# Mutations in a minibinder against a bacterial DUF5652 domain-containing protein

The target is a bacterial DUF5652 domain-containing protein, or possibly one domain of it: MNEQYEKWSEMAPLGLTFIGLGVSLVGEAIIRKGHGKPFWKWFFLGTLALVVLNSGMSIFGDAVKARALYEMSLKKGE

The starting design is a 73-residue minibinder: SIKKTIITLIKIVVKHQLTMINKLKKFADEIDDDEDKDVANYLISIDKVNISLLKKFAKELEKEEAEEEAANN

Computed backbone of the complex, before any changes:
């Protein structure tokens, strides 16, 4: 069982989950702003959305790194 | 298990993203600003791609979980 492949198989979907939630919250913030809601009603939501999105991208990046290390280990075994 | 937790999170987020696609479609139809329409449609496209990828991973994780349970019995 390859540790780097297992990390990829779990962290990639976890990262995409956070990315999906973050993008969805961005959508909610944009709708609130477009409907003329007070600044604070969409600003704090938009800030939270960006934190969630950035967290998801970091997790997904780590998963991609794990996938790349796995593929490199296959080439070394040649 | 970690895989079951991830599968549950995927299902929750996919449901939320599907709801947001509908809200964004309504918003794009209502708003007069072309720039806001373009942003809404762009977010819809991102949501759709993200949902497709999440569903693919959820199926893969469910298969792995079932294989682990079969191997342990």
């Amino acid at each position: 069982m390859n540790e780097q492949y297992e990390k990829w198989s779990e962290m990639a979907p976890l990262g995409l989950t956070f990315i999906g939630l973050g993008v969805s919250l961005v959508g909610e913030a944009i709708i609130r702003k477009g409907h003329g809601k007070p600044f604070w009603k969409w600003f704090f939501l938009g800030t939270l959305a960006l934190v969630v999105l950035n967290s998801g991208m970091s997790i997904f990046g780590d998963a991609v790194k794990a996938r790349a290390l796995y593929e490199m280990s296959l080439k070394k075994g040649e | 298990s970690i895989k079951k937790t991830i599968i549950t999170l995927i299902k929750i987020v996919v449901k939320h993203q599907l709801t947001m696609i509908n809200k964004l479609k309504k918003f794009a139809d209502e708003i007069d600003d072309d720039e806001d329409k373009d942003v809404a449609n762009y977010l819809i496209s991102i949501d759709k791609v993200n949902i497709s990828l999440l569903k693919k991973f959820a199926k893969e994780l469910e298969k792995e979980e079932a294989e682990e349970e079969a191997a342990n019995n």

The site is a helical stretch of the target, rich in aliphatic residues and glycine. The binder's first helix runs along it from target E10 to H35, and the second returns from target I30 to W8. All structures and outcomes here are computed predictions, and none has been tested in the laboratory. Each step mutates the template, meaning the best design so far.

Step 1. The binder takes L to I at position 9 and M to N at position 20, both in the first helix. L9 grazes target L14 and T17, while M20 rests against target S24, G27 and E28. The variant comes out far behind in the prediction and is dropped. I9 meets target T17, and N20 hydrogen bonds to the backbone of target S24 without reaching G27 or E28. Binder H16 and N50 lose hydrogen bonds to target S24 and G20, respectively. This suggests a shifted fit, but the step cannot assign it to either mutation.

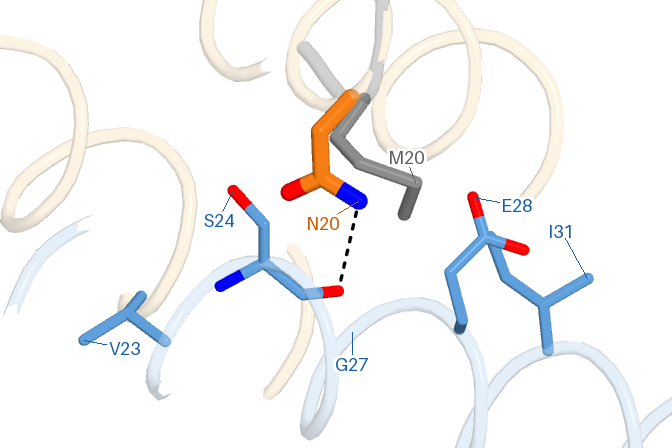
M to N at binder position 20 beside target V23, S24, G27, E28 and I31, with the old side chain gray, the new one orange and target residues blue. Throughout, dashed lines are the polar contacts of just the one model drawn; the description keeps to bonds found in a majority of the models.

Step 2. D to K at position 47 reverses a charge in the second helix, where D47 lightly touches target G20, V23 and S24. The modelled interface deteriorates sharply, and the template stands. The variant cannot be placed reliably on the target, so its contacts are unknown. Lysine may be too long for a position so close to the target helix.

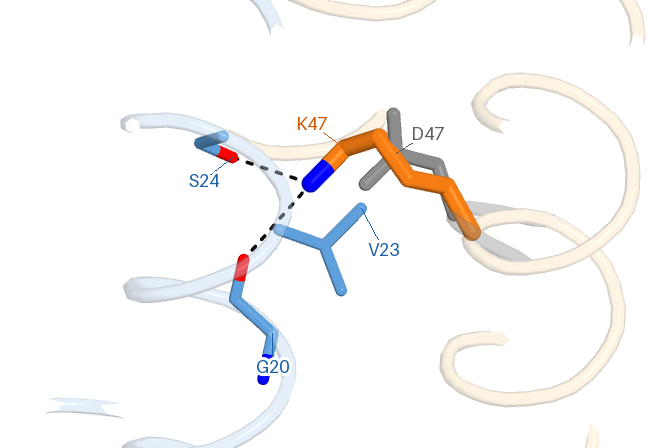
D to K at binder position 47, with target G20, V23 and S24.

Step 3. E to F at position 30 replaces a first-helix glutamate that just reaches target H35. The prediction puts this variant far behind, so E30 stays. F30 finds no stable partner, binder F27 loses target H35, and binder H16 loses its hydrogen bond to target S24. The added ring may disturb this end of the interface while burying nothing in return.

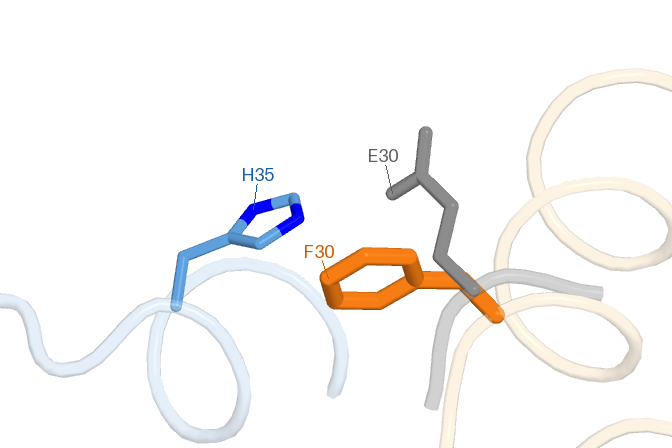
E to F at binder position 30, with target H35.

Step 4. The mutation is F to R at position 27, where the first-helix ring lies across target I30, I31, G34 and H35. A large deterioration of the modelled interface follows, and F27 is kept. Of that patch, R27 retains only H35, and a new salt bridge from binder D36 to target K33 does not compensate. A flexible, charged side chain is probably a poor cover for the isoleucines and the flat surface at the glycine.

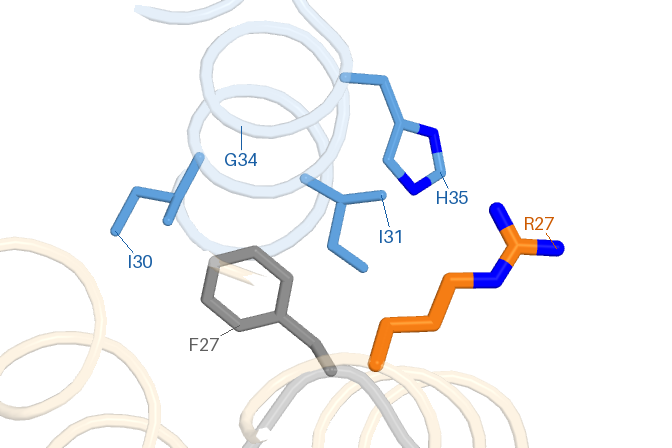
F to R at binder position 27, with target I30, I31, G34 and H35.

Step 5. N to T at position 22 alters a first-helix residue with no lasting target contact. The variant comes out about level in the prediction, and the template is unchanged. T22 also stays clear of the target, which likely explains why either small polar residue serves.

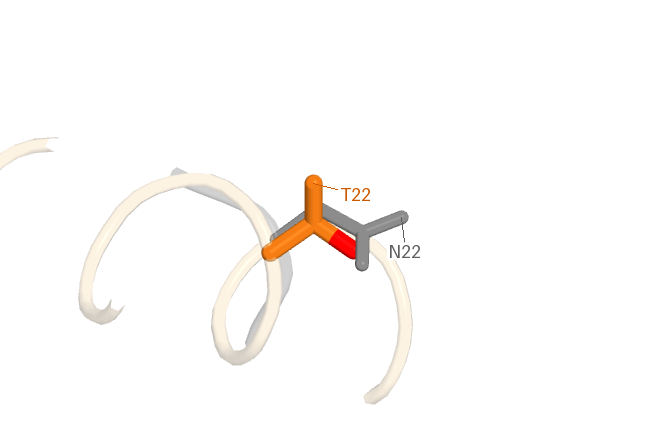
N to T at binder position 22, with no target residue near enough to show.

Step 6. E to Q at position 60 removes a negative charge from the second helix, at a residue that does not consistently touch the target. The modelled interface improves greatly, and the variant becomes the template. Q60 only brushes target Y5, so direct contacts do not explain the gain. One possibility is reduced repulsion from the acidic end of the site, which includes target E6 and E10.

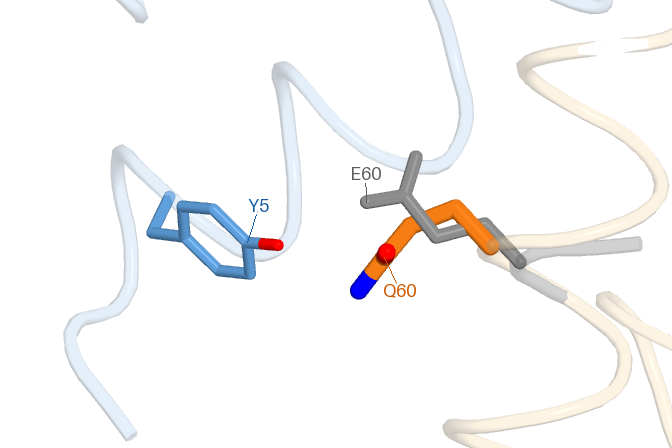
E to Q at binder position 60, with target Y5.

Step 7. On the Q60 template, V to Y at position 39 enlarges a second-helix residue that sits against target I30. This variant comes out behind in the prediction and is set aside. Y39 still meets I30 and gains no other partner, so its extra bulk and hydroxyl appear to have no use here.

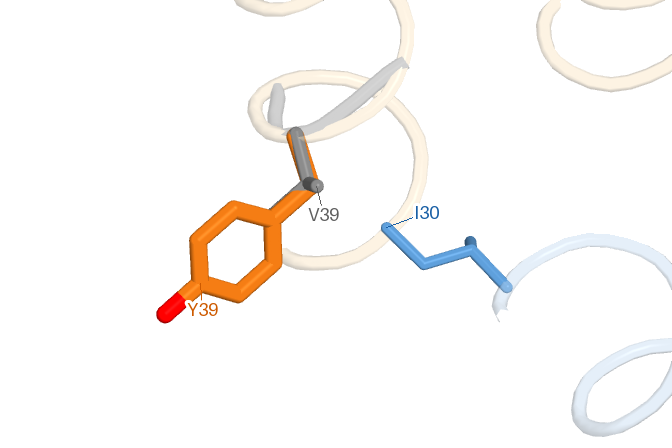
V to Y at binder position 39, with target I30.

Step 8. The first helix receives V to R at position 13 and M to I at position 20. In the template, V13 contacts target T17, G20 and L21, and M20 contacts target G27 and E28. The modelled interface deteriorates markedly, and neither mutation is kept. R13 retains target T17 and L21 and hydrogen bonds to S24 and the G20 backbone, while I20 touches target S24 and E28. Burying a charge may cost more than those bonds return, although the branched isoleucine could also contribute.

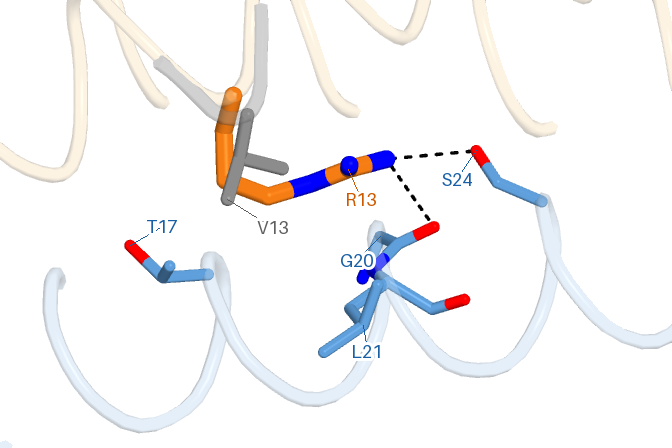
V to R at binder position 13, with target T17, G20, L21 and S24.

Step 9. F to V at position 27 puts a smaller hydrophobic group in place of the ring spanning target I30, I31, G34 and H35. The variant falls far behind in the prediction, leaving the template as it is. V27 reaches only I31. Together with step 4, this suggests that the patch needs a side chain that is broad as well as nonpolar.

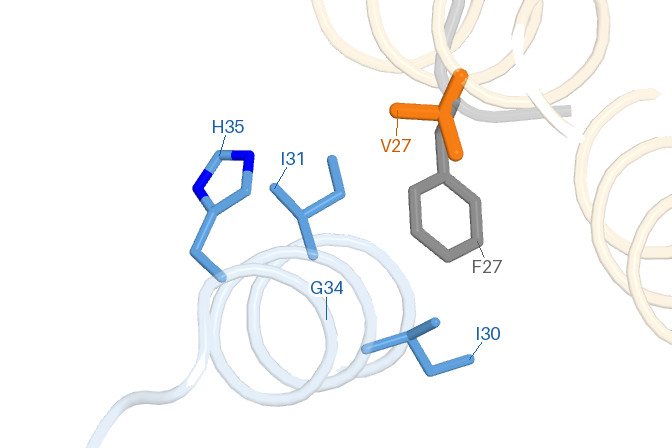
F to V at binder position 27, with target I30, I31, G34 and H35.

Step 10. L to S at position 54 changes a second-helix leucine lying against target L16 and T17. The modelled interface deteriorates, and L54 remains. S54 scarcely reaches either residue. The lost nonpolar packing probably outweighs gains elsewhere, including a hydrogen bond from binder D47 to target S24.

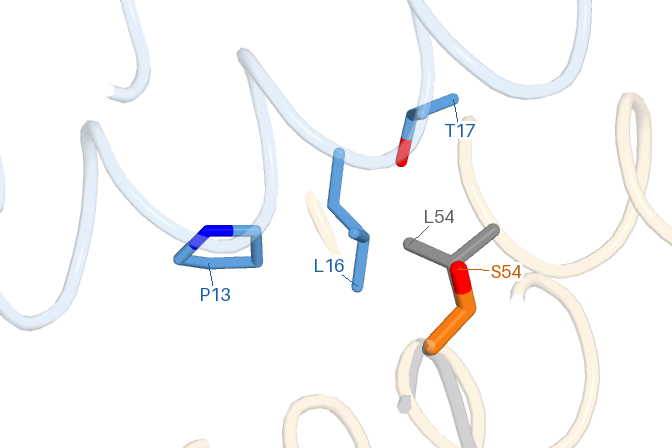
L to S at binder position 54, with target P13, L16 and T17.

Step 11. M to N at position 20 is now made alone, replacing the methionine that touches target G27 and E28. The prediction is essentially unchanged, and the template keeps M20. N20 again sits against target S24 and hydrogen bonds to its backbone, which may offset the lost packing. The setback in step 1 therefore seems to involve I9 or the combination, though the templates differ at position 60.

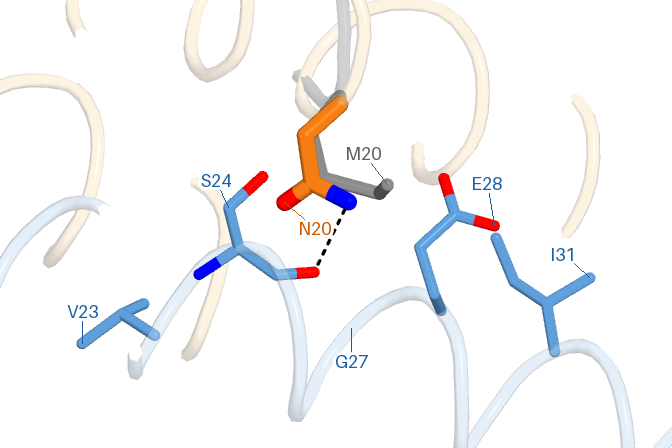
M to N at binder position 20, with target V23, S24, G27, E28 and I31.

Step 12. I to S at position 10 is paired with F to V at position 27, both in the first helix. I10 skims target P13 and T17, and F27 covers target I30, I31, G34 and H35. The pair comes out far behind in the prediction and is discarded. S10 remains marginal, V27 holds only target I31, and binder L61 moves from target P13 to S9. Because V27 alone produces a large loss, the effect of S10 is unresolved.

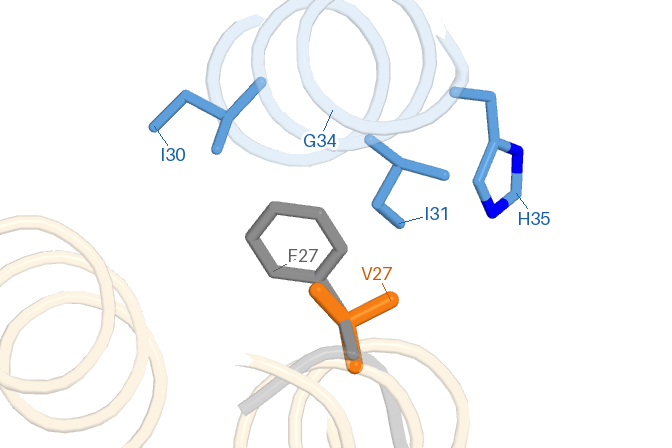
F to V at binder position 27, with target I30, I31, G34 and H35.

Step 13. Each helix takes a mutation: Q to N at position 17 and L to F at position 54. Q17 lies over target G20, and L54 against target L16 and T17. The modelled interface deteriorates severely, so the template is retained. No dependable placement of the binder emerges. The shorter amide may leave a gap or the ring may crowd the target helix, but these effects cannot be separated.

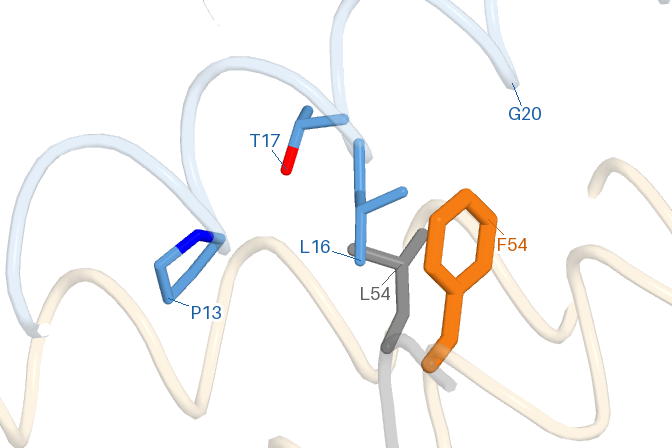
L to F at binder position 54, with target P13, L16, T17 and G20.

Step 14. Y to L at position 42 exchanges a second-helix residue that has no persistent partner on the target. Variant and template are roughly even in the prediction, and Y42 stays. L42 has no such partner either, consistent with a position outside the interface.

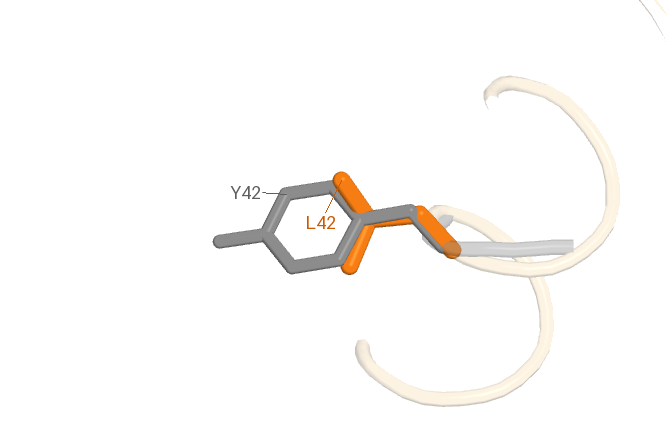
Y to L at binder position 42, with no target residue near enough to show.

Step 15. I to T at position 6 makes a first-helix residue smaller and more polar where it meets target E10 and P13. The variant comes out far behind in the prediction and is not carried forward. T6 keeps only P13. Binder K3 also loses its salt bridge to target E6, and binder L61 leaves target P13. The isoleucine's nonpolar bulk likely helps seat both helices at this end of the site.

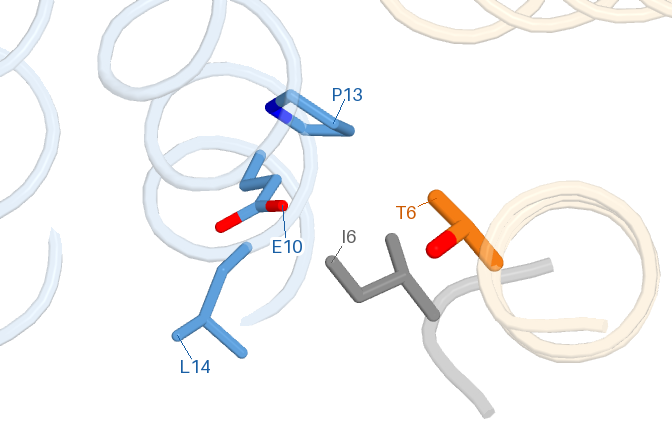
I to T at binder position 6, with target E10, P13 and L14.

Step 16. H to Y at position 16 accompanies E to K at position 62. H16, in the first helix, makes only glancing contact with target L21 and S24, and E62, in the second, has no regular target contact. The modelled interface improves, and both mutations enter the template. Y16 lies against target L21, S24 and L25 and hydrogen bonds to E28, while K62 stays off the target. Binder D47 and E64 gain hydrogen bonds to target S24 and S9, respectively. Tyrosine plausibly suits a leucine surface bordered by an acid, but the charge reversal may also help, and neither mutation is tested alone.

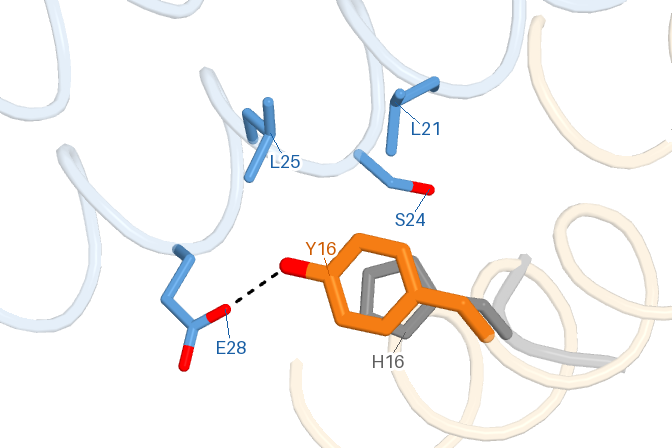
H to Y at binder position 16, with target L21, S24, L25 and E28.

Step 17. The new template takes L to V at position 24 and E to G at position 64. In the first helix, L24 contacts target G27 and I31. In the second, E64 rests on target Y5, hydrogen bonds to Y5 and S9, and lies near the like-charged E6. The variant comes out behind in the prediction and is dropped. V24 reaches only target G27, G64 makes no stable contact, and binder K23 loses its salt bridge to target E28. Reduced packing, lost hydrogen bonds and glycine's low helix propensity could each play a part.

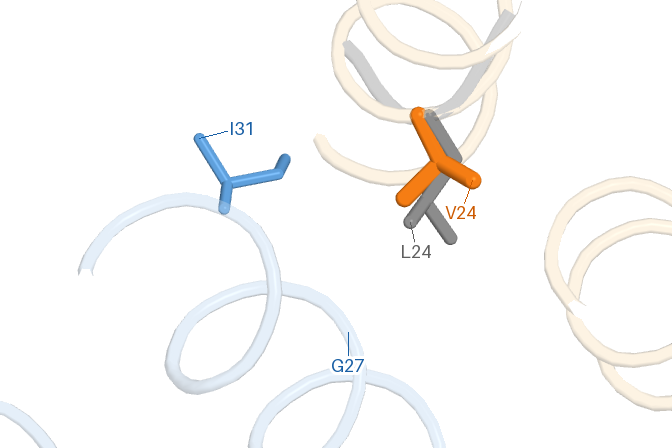
L to V at binder position 24, with target G27 and I31.

The best design is that of step 16, which carries Y16, Q60 and K62 and comes out far ahead of the start, with a confidently predicted interface: SIKKTIITLIKIVVKYQLTMINKLKKFADEIDDDEDKDVANYLISIDKVNISLLKKFAKQLKKEEAEEEAANN

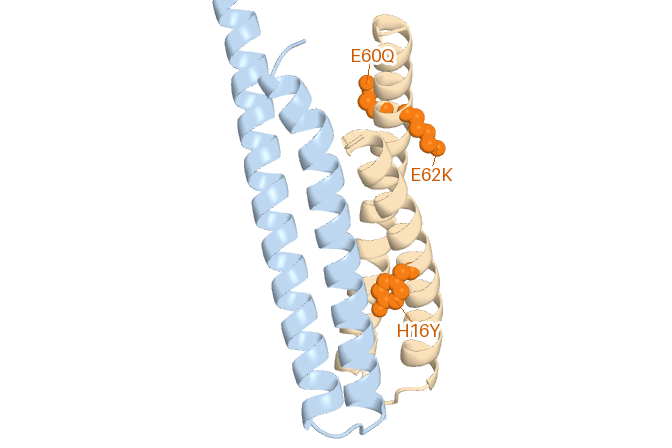
The final complex, with the target pale blue, the binder pale orange and side chains that differ from the start as orange spheres.

Against this target, the predictions favor two helices presenting a continuous, mostly nonpolar face. The clearest preferences are a broad aromatic ring at binder position 27 over target I30, I31, G34 and H35, isoleucine at position 6 against target E10 and P13, and leucine at position 54 against target L16 and T17. Binder V13, Q17 and L24 cover the middle of the site, although they are varied only alongside other mutations. Binder L43, I46, L53, F57 and L61 complete the modelled packing and are untested.

The predictions also favor polar partners along that face, with binder D47 at target S24 and binder K23 at target E28. They prefer neutral glutamine to glutamate at position 60, and tyrosine at position 16 together with lysine at 62. Positions 20, 22 and 42 tolerate the single mutations tried. They disfavor smaller or more polar residues at positions 6, 27 and 54, lysine at 47, and aromatic rings at 30 or 39, where the added bulk reaches no new target residue.